# Designing an antibody Fv against ribosomal protein uS8

The target was bacterial uS8, an RNA-binding protein of the small ribosomal subunit.

Target sequence: MPMTDPIADLLVRIQSGSHRGFEKIDVPASRMKVGLVRILKAEGFIANYKVMEDARKHPSIRIYLKYAGVRQEVIQGVRRISKPGLRIYRPYGAFSKRGDAGAVTIVSTPKGLLTDRQAFQAKVGGELLCQVW

Starting Fv, heavy and light variable domains: VH: EVQLQESGPSLVKPSQTLSLTCSVTGDSFEYYDWSWIRKFPGNKLEYMGYIDFEGETYYHPSLKSRISITRDTSKNQYYLQLNSVTTEDTATYYCARQQLQYWGQGTSVTVSS VL: DIVLTQSPATLSVTPGDSVSLSCRASQSVKDDLHWYQQKSHESPRLLIKYADERLSGIPSRFSGSGSGTDFTLSINSVETEDFGMYFCQQDRSEPPTFGGGTKLEIK

Computed backbone of the complex, before any changes:
Amino acid sequence: MPMTDPIADLLVRIQSGSHRGFEKIDVPASRMKVGLVRILKAEGFIANYKVMEDARKHPSIRIYLKYAGVRQEVIQGVRRISKPGLRIYRPYGAFSKRGDAGAVTIVSTPKGLLTDRQAFQAKVGGELLCQVW
Amino acid sequence: EVQLQESGPSLVKPSQTLSLTCSVTGDSFEYYDWSWIRKFPGNKLEYMGYIDFEGETYYHPSLKSRISITRDTSKNQYYLQLNSVTTEDTATYYCARQQLQYWGQGTSVTVSS
Amino acid sequence: DIVLTQSPATLSVTPGDSVSLSCRASQSVKDDLHWYQQKSHESPRLLIKYADERLSGIPSRFSGSGSGTDFTLSINSVETEDFGMYFCQQDRSEPPTFGGGTKLEIK
């Protein structure tokens, strides 16, 4: 059955896996998901990721989850901002140079997926996809 | 199914630039990293670098000053350029899709005067 | 860089023998260790991924084991088509690196 919100599903699976202490999780790949996961790695929320074929030769992302010290999960929370049927857009001026403390908003822009800080620096607005902290 | 094929010169003179092409069929540059690997005489394999689906590159640190990997998505090709070659660059060059499950047949390159 | 040390460098056997090839990593790669076969004048062929996951179409006489730093490729009852080079490869840490290889040859 097709996923109604693949981004929300990705976020829930990452959060659930981190909460349970899994070393890694596998999710079906898409261009959007790989872009999101790349940002999560770059921002320090996950340890790594790899795109590979699953047993049916479909593209899949293996996500290596990250923990701080004493089995403390790095990802504290996730939130889907835009939804199918209700898209949320903001101009670059709505972002701050520093953003929220410890939180990262991922924005879909004409220059690709960027964090809110990156979107501010590149002077582009876009669709707010999600927030991770 | 996914097929990769290397093409380019088999002989290059020292100090020149080695340029190779990988032609891809059965896939597009949508998800995976697209790599160059070489095998030296004596069966030593070296991972040279990759270009990802957004066009971003990674290069082995020892090659970083001389290597360039680029692509042309309209031709479904990606390229290796290795500047200032020496005889130490004599090897069989492979293109491959990450996780290195699909490889080209390899092209032998000799660097010699 | 993570150094992968393969031993032995050469293994001379008679068809029907069972063999084990060793790969040791200079630091933990967890299960991100993969095994390749390369015959003369051919491209490398992925046999085992993630230490123990045999690819579809690879004969069941090939198996992998290990985690962390010590890994083994086992070939139960070597066949004449199995002679060639075997490489381990890690992609836990950049750059991805290969072992020096083990040559499996007929005695």

The site spanned a target helix bearing Arg31, Val34 and Arg38 and neighboring strands bearing Lys50, Val51, Met52, Glu53, Arg62 and Tyr64. It was largely basic, with nonpolar patches and some acidic groups. Antibody residues are labeled heavy or light, and numbering is sequential along each chain.

All structures and changes in binding were computed from modelled interfaces, and none was measured. Each trial was built on and compared with the best design so far, called the parent.

## The heavy chain across the helix and strands

Trial 1 made the replacement heavy Tyr102→Pro in CDR-H3, where the tyrosine lay against target Glu53 and hydrogen-bonded to it. The variant was a poorer predicted binder and could not be placed reliably on the target. Proline lacks the hydroxyl and restricts the backbone, and either difference may have mattered.

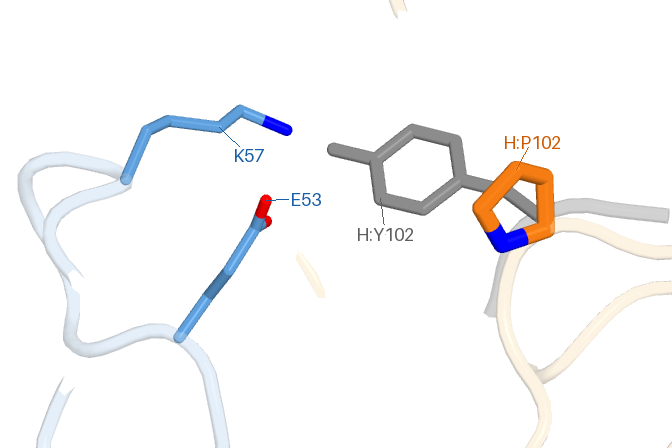
Heavy Tyr102→Pro near target Glu53 and Lys57, with the old side chain gray, the new one orange and target residues blue. Dashes in these pictures mark polar contacts in a single prediction; a bond that most other predictions lack is treated as absent in the text.

Trial 2 combined heavy Tyr32→Phe, Phe53→Tyr and Gln101→Glu. The tyrosine had touched target Val51, Met52 and Pro59, the phenylalanine had covered target Arg31, Val34 and Arg38, and the glutamine had grazed target Glu53. The combination was computed to be unfavorable. No dependable structure emerged, so repulsion between the new glutamate and target Glu53 remained only one possible cause.

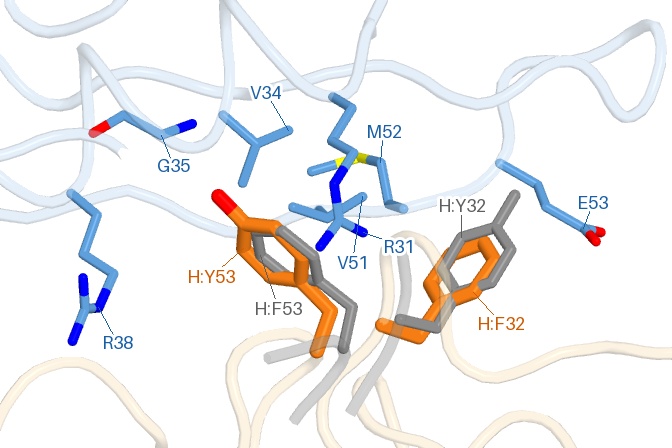
Heavy Tyr32→Phe and Phe53→Tyr with target Arg31, Val34, Arg38, Val51 and Met52.

In trial 3, heavy Glu54→Gln neutralized a CDR-H2 residue that rested on target Arg38 and formed a salt bridge with it. Predicted binding was essentially unchanged, and the parent was kept. Glutamine stayed against the arginine with a hydrogen bond, while heavy Glu56 took up the salt bridge, perhaps compensating.

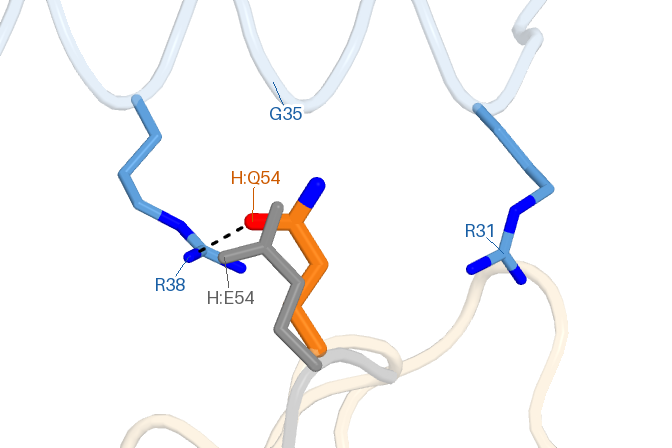
Heavy Glu54→Gln beside target Arg31, Gly35 and Arg38.

Trial 4 introduced heavy Tyr31→Val in CDR-H1, removing a ring that touched target Ala29, Ser30 and Pro59. This was a better predicted binder and became the parent. Valine kept target Ser30 and Pro59 and added Arg31, Val34 and Val51. Target Arg31 also gained a backbone hydrogen bond with heavy Phe29 and a salt bridge with heavy Glu30. The compact side chain probably fitted the nonpolar patch and let the loop settle closer.

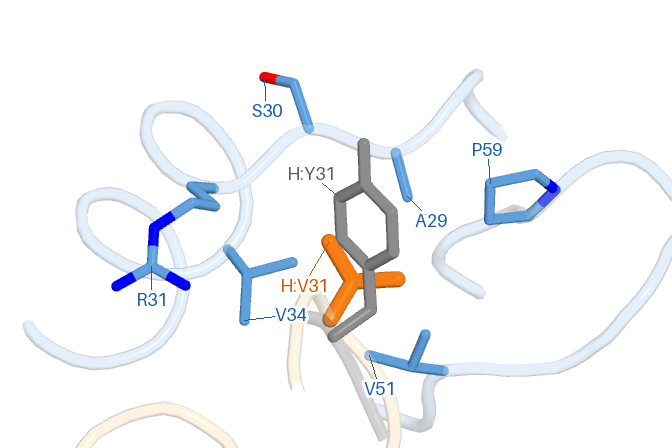
Heavy Tyr31→Val among target Ala29, Ser30, Arg31, Val34, Val51 and Pro59.

Heavy Arg97→Tyr, in trial 5, replaced a side chain lying against target Glu53 in a salt bridge. It was computed to be strongly unfavorable, and the binding geometry became uncertain. Tyrosine can donate a hydrogen bond but is uncharged, which suggested that the ion pair mattered.

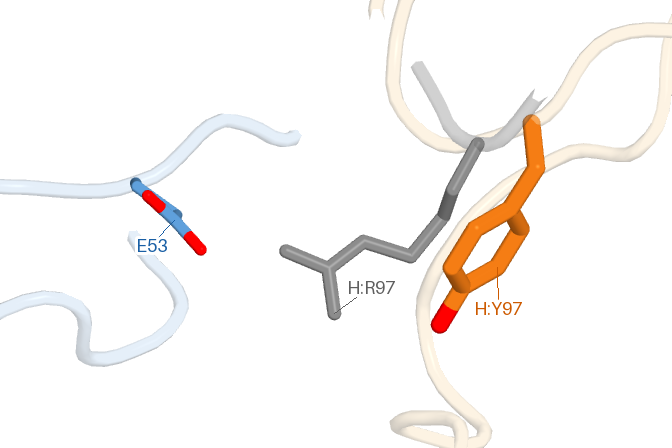
Heavy Arg97→Tyr beside target Glu53.

## Both chains along the strands

Trial 6 joined heavy Tyr102→Leu with light Asp32→Ser and Tyr50→Lys. Heavy Tyr102 had hydrogen-bonded to target Glu53, light Asp32 had engaged target Lys50 and Tyr64, and light Tyr50 had rested on target Met52 and Arg62. The result was a much poorer predicted binder with no trustworthy placement. Lost polar bonds and an added lysine facing a basic surface were plausible causes that could not be separated.

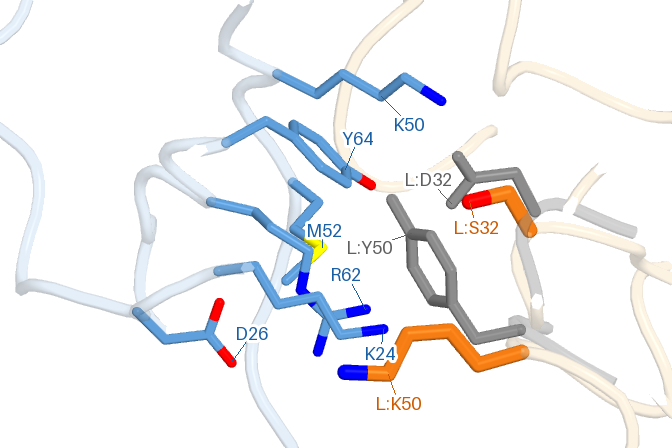
Light Tyr50→Lys and Asp32→Ser, laid onto the parent's pose, near target Lys50, Met52, Arg62 and Tyr64.

Trial 7 comprised heavy Val31→Tyr, heavy Gln98→Asp and light Asp91→Ser. The valine had occupied the patch around target Val34 and Pro59, the glutamine had brushed target Val51, and the aspartate had held target Lys50 through a salt bridge and a backbone hydrogen bond. Together they were computed to be unfavorable, and the new contacts could not be assigned. Reversing trial 4 probably contributed, as might the loss of a charge partner for the lysine.

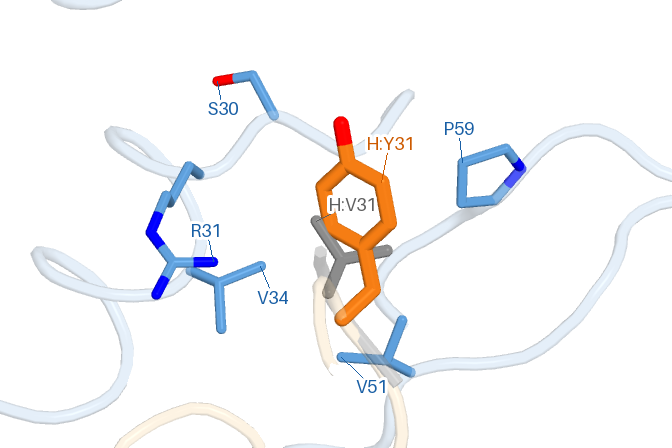
Heavy Val31→Tyr among target Ser30, Arg31, Val34, Val51 and Pro59.

## The heavy loops beside the helix

In trial 8, heavy Phe53→Asp removed the ring lying on target Arg31 and Val34. The variant was neither a better nor a poorer predicted binder and was not retained. Aspartate paired with target Arg38, but heavy Glu30 lost its bridge to target Arg31, so gains and losses may have cancelled.

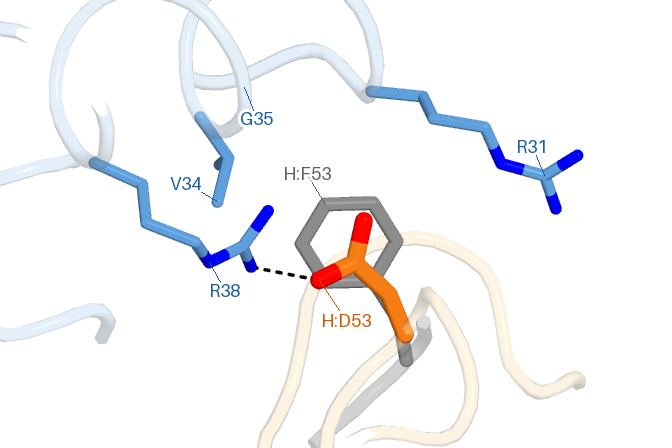
Heavy Phe53→Asp with target Arg31, Val34, Gly35 and Arg38.

Trial 9 tested heavy Phe29→Gly at a residue whose contact was a backbone hydrogen bond to target Arg31. The computed effect was neutral, leaving the parent in place. Glycine made no persistent contact, and heavy Val31 lost touch with target Val34. Neither interaction appeared essential.

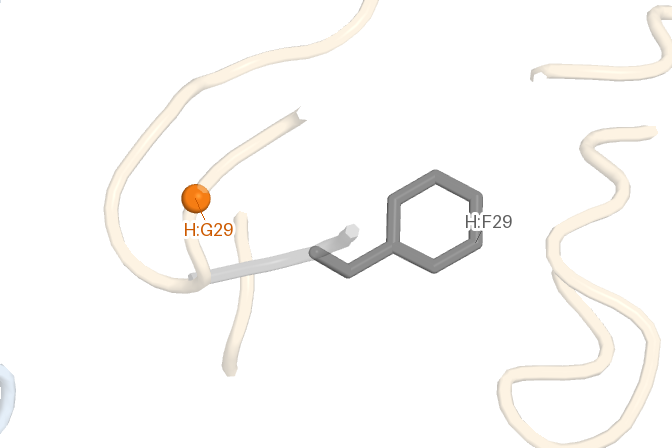
Heavy Phe29→Gly, with the parent laid onto the new pose and no target residue near enough to draw.

Trial 10, heavy Glu54→Trp, put a large ring in place of an acid paired with target Arg38. Predicted binding hardly moved, and the parent stood. Tryptophan lay on target Arg31, Gly35 and Leu113. That packing may have offset the accompanying losses, which included the heavy Asp52 bridge to target Arg38, the heavy Phe29 hydrogen bond and the heavy Phe53 contact with target Val34.

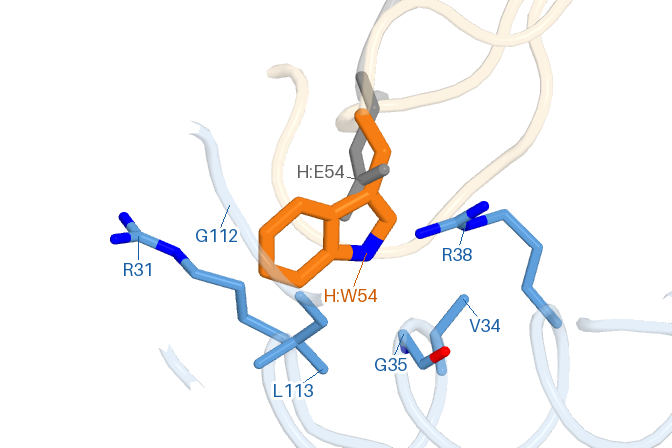
Heavy Glu54→Trp near target Arg31, Gly35, Arg38 and Leu113.

The same partner of target Arg38 was changed in trial 11, by heavy Glu54→Pro. This too was computed to be neutral and was set aside. Proline still touched the arginine, although the heavy Asp52 bridge and heavy Phe29 hydrogen bond disappeared. The contacts did not explain why these losses cost so little.

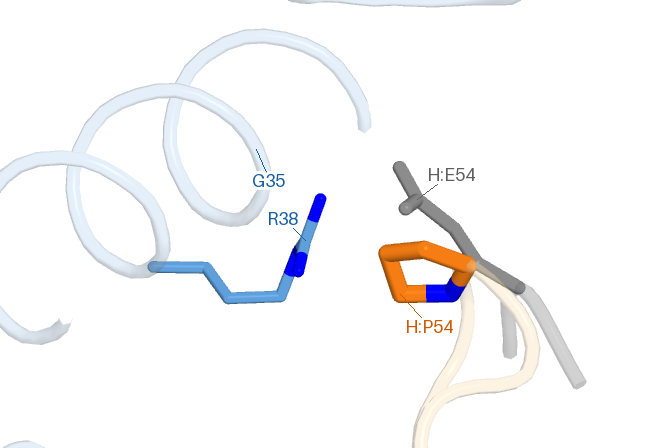
Heavy Glu54→Pro beside target Gly35 and Arg38.

## The light chain on the strands

Trial 12 made the replacements light Asp32→Tyr, Tyr50→Ile and Glu53→Asp. The original acids had formed salt bridges with target Lys50 and Arg62, respectively, and the tyrosine had covered target Met52 and Arg62. A far poorer predicted binder resulted, without a well-defined complex. Exchanging an acid for a bulky ring beside the lysine may have hurt, but no replacement was tested alone.

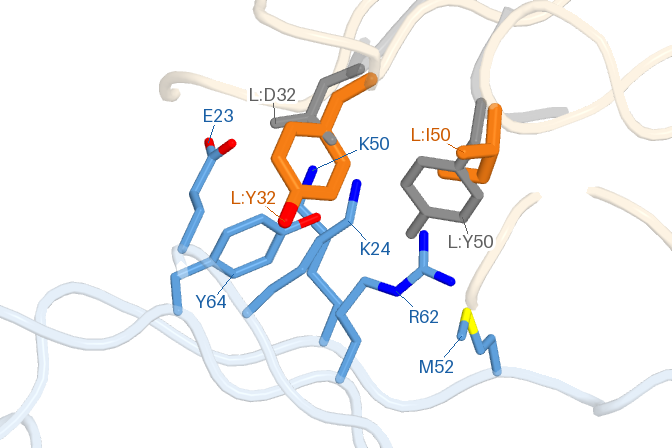
Light Tyr50→Ile and Asp32→Tyr, laid onto the parent's pose, near target Lys50, Met52, Arg62 and Tyr64.

In trial 13, light Arg92→Trp replaced a CDR-L3 residue that formed a salt bridge with target Glu23. It was computed to be strongly favorable, and the variant became the parent. Tryptophan lay against target Asn48 and Tyr64 and made a backbone hydrogen bond to the asparagine. Light Asp31 now touched target Tyr64 and took over its hydrogen bond from light Asp32, while heavy Val31 and Glu54 lost some packing on the helix. Burying a broad ring probably outweighed the lost ion pair, and removing a positive charge may also have suited this basic site.

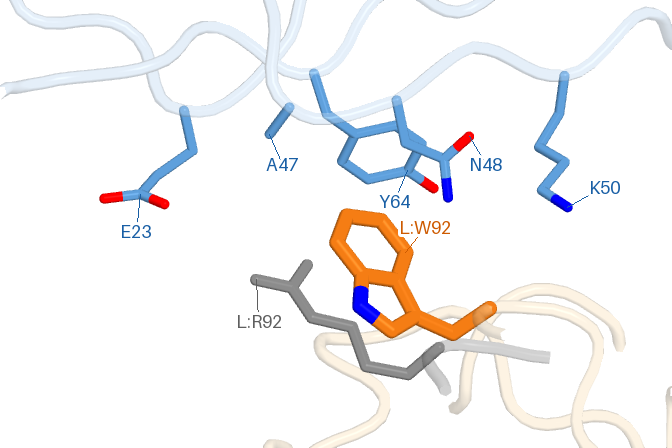
Light Arg92→Trp with target Glu23, Asn48, Lys50 and Tyr64.

## Charged contacts across the site

Trial 14 shortened an acid paired with target Arg38, through heavy Glu54→Asp. The variant was a comparable predicted binder and was not carried forward. Aspartate bridged both target Arg31 and Arg38, and the extra pairing may have added little because water competes for such charges.

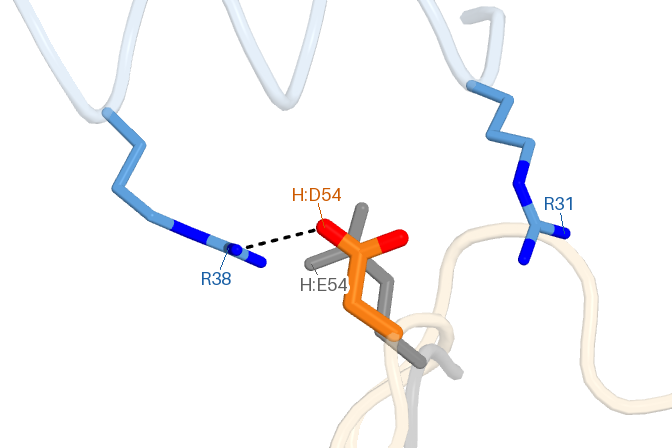
Heavy Glu54→Asp with target Arg31 and Arg38.

Heavy Asp52→Gln, in trial 15, neutralized the other acid paired with target Arg38. No appreciable change was computed, so the parent remained. Glutamine only skimmed the arginine, while heavy Phe29 reached target Pro59 and heavy Val31 regained target Val34, possibly making up the difference.

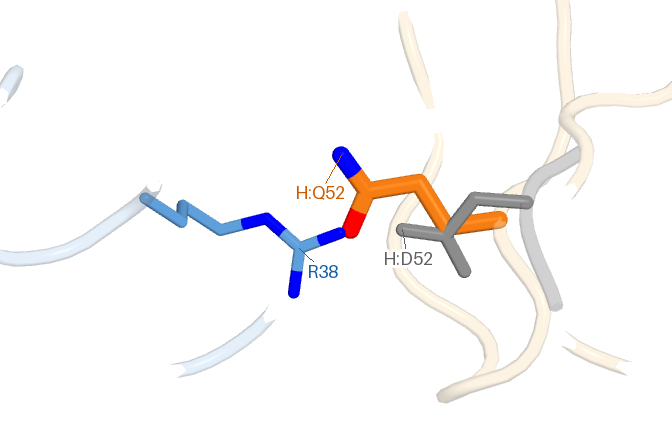
Heavy Asp52→Gln beside target Arg38.

Trial 16 combined heavy Arg97→Asp, heavy Tyr102→Val and light Lys49→Phe. All three original residues had held target Glu53, through a salt bridge, a hydrogen bond and a hydrogen bond to its backbone, respectively. The set was computed to be highly unfavorable and gave no reliable arrangement. Stripping the glutamate of these partners and placing an acid nearby was the likely cause, consistent with trials 1 and 5.

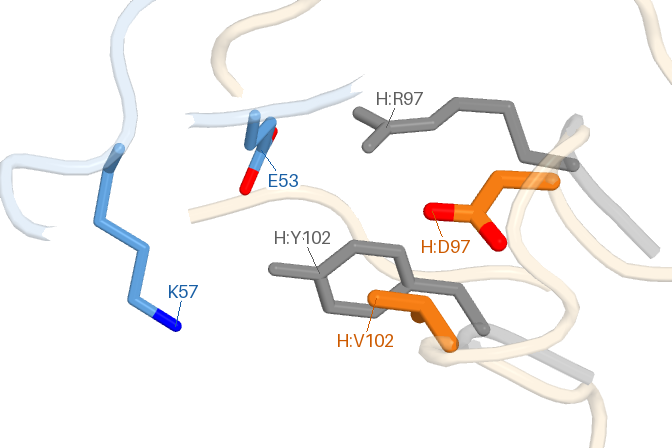
Heavy Tyr102→Val and Arg97→Asp near target Glu53 and Lys57.

Trial 17 brought together heavy Phe53→Glu, heavy Gln98→Arg and light Tyr50→Ser. The phenylalanine had touched target Arg31 and Val34, the glutamine target Val51, and the tyrosine target Lys50, Met52 and Arg62. The variant was a better predicted binder, and all three replacements were kept.

The new glutamate bridged target Arg38 and lay against target Arg31 with a backbone hydrogen bond, while the serine hydrogen-bonded to target Arg62. Heavy Glu54 switched from target Arg38 to Arg31, and heavy Val31 regained target Val34. However, heavy Arg98 sat near the like charge of target Lys50, as did heavy Arg71 near target Arg31. The added polar bonds may have outweighed these repulsions, although no single replacement could be credited.

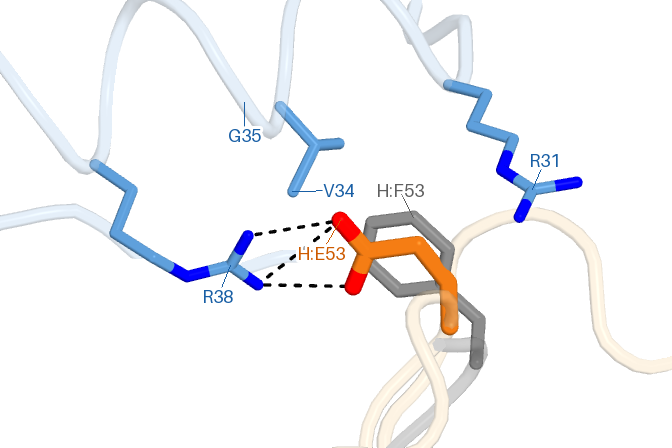
Heavy Phe53→Glu with target Arg31, Val34, Gly35 and Arg38.

## The whole interface

The best design came from trial 17 and was a far better predicted binder than the starting Fv. It carried heavy Tyr31→Val, Phe53→Glu and Gln98→Arg, with light Tyr50→Ser and Arg92→Trp.

Final sequences: VH: EVQLQESGPSLVKPSQTLSLTCSVTGDSFEVYDWSWIRKFPGNKLEYMGYIDEEGETYYHPSLKSRISITRDTSKNQYYLQLNSVTTEDTATYYCARRQLQYWGQGTSVTVSS VL: DIVLTQSPATLSVTPGDSVSLSCRASQSVKDDLHWYQQKSHESPRLLIKSADERLSGIPSRFSGSGSGTDFTLSINSVETEDFGMYFCQQDWSEPPTFGGGTKLEIK

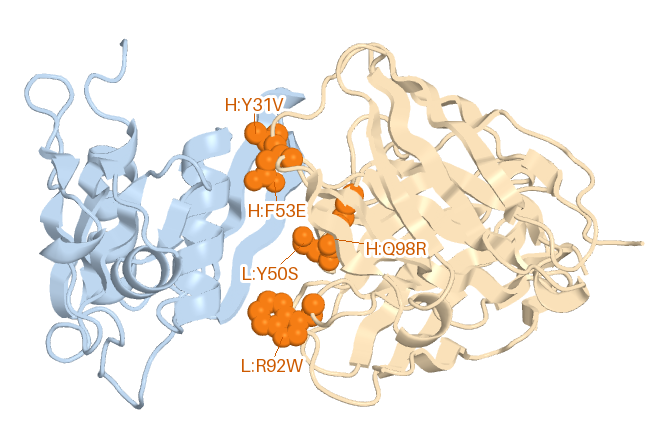
The final complex, with the target pale blue, the Fv pale orange and side chains that differ from the start as orange spheres.

The predictions favored nonpolar side chains sized to their patches: a compact valine at heavy 31, against target Val51 and Pro59, and a broad tryptophan at light 92, against target Asn48 and Tyr64. They also favored surrounding target Glu53 with a positive charge at heavy 97 and a hydrogen-bonding tyrosine at heavy 102. Keeping the acids at light 32 and 91 beside target Lys50, along with heavy Tyr32 and light Lys49, was supported less firmly, because these were changed only in combinations.

Heavy 52 to 54 were more permissive. Acids there complemented the arginines of the target helix, but no single replacement shifted predicted binding appreciably. Light 50 could do without its ring, at least as serine in the final combination. The changes to avoid were those that deprived target Glu53, and probably target Lys50, of their polar partners.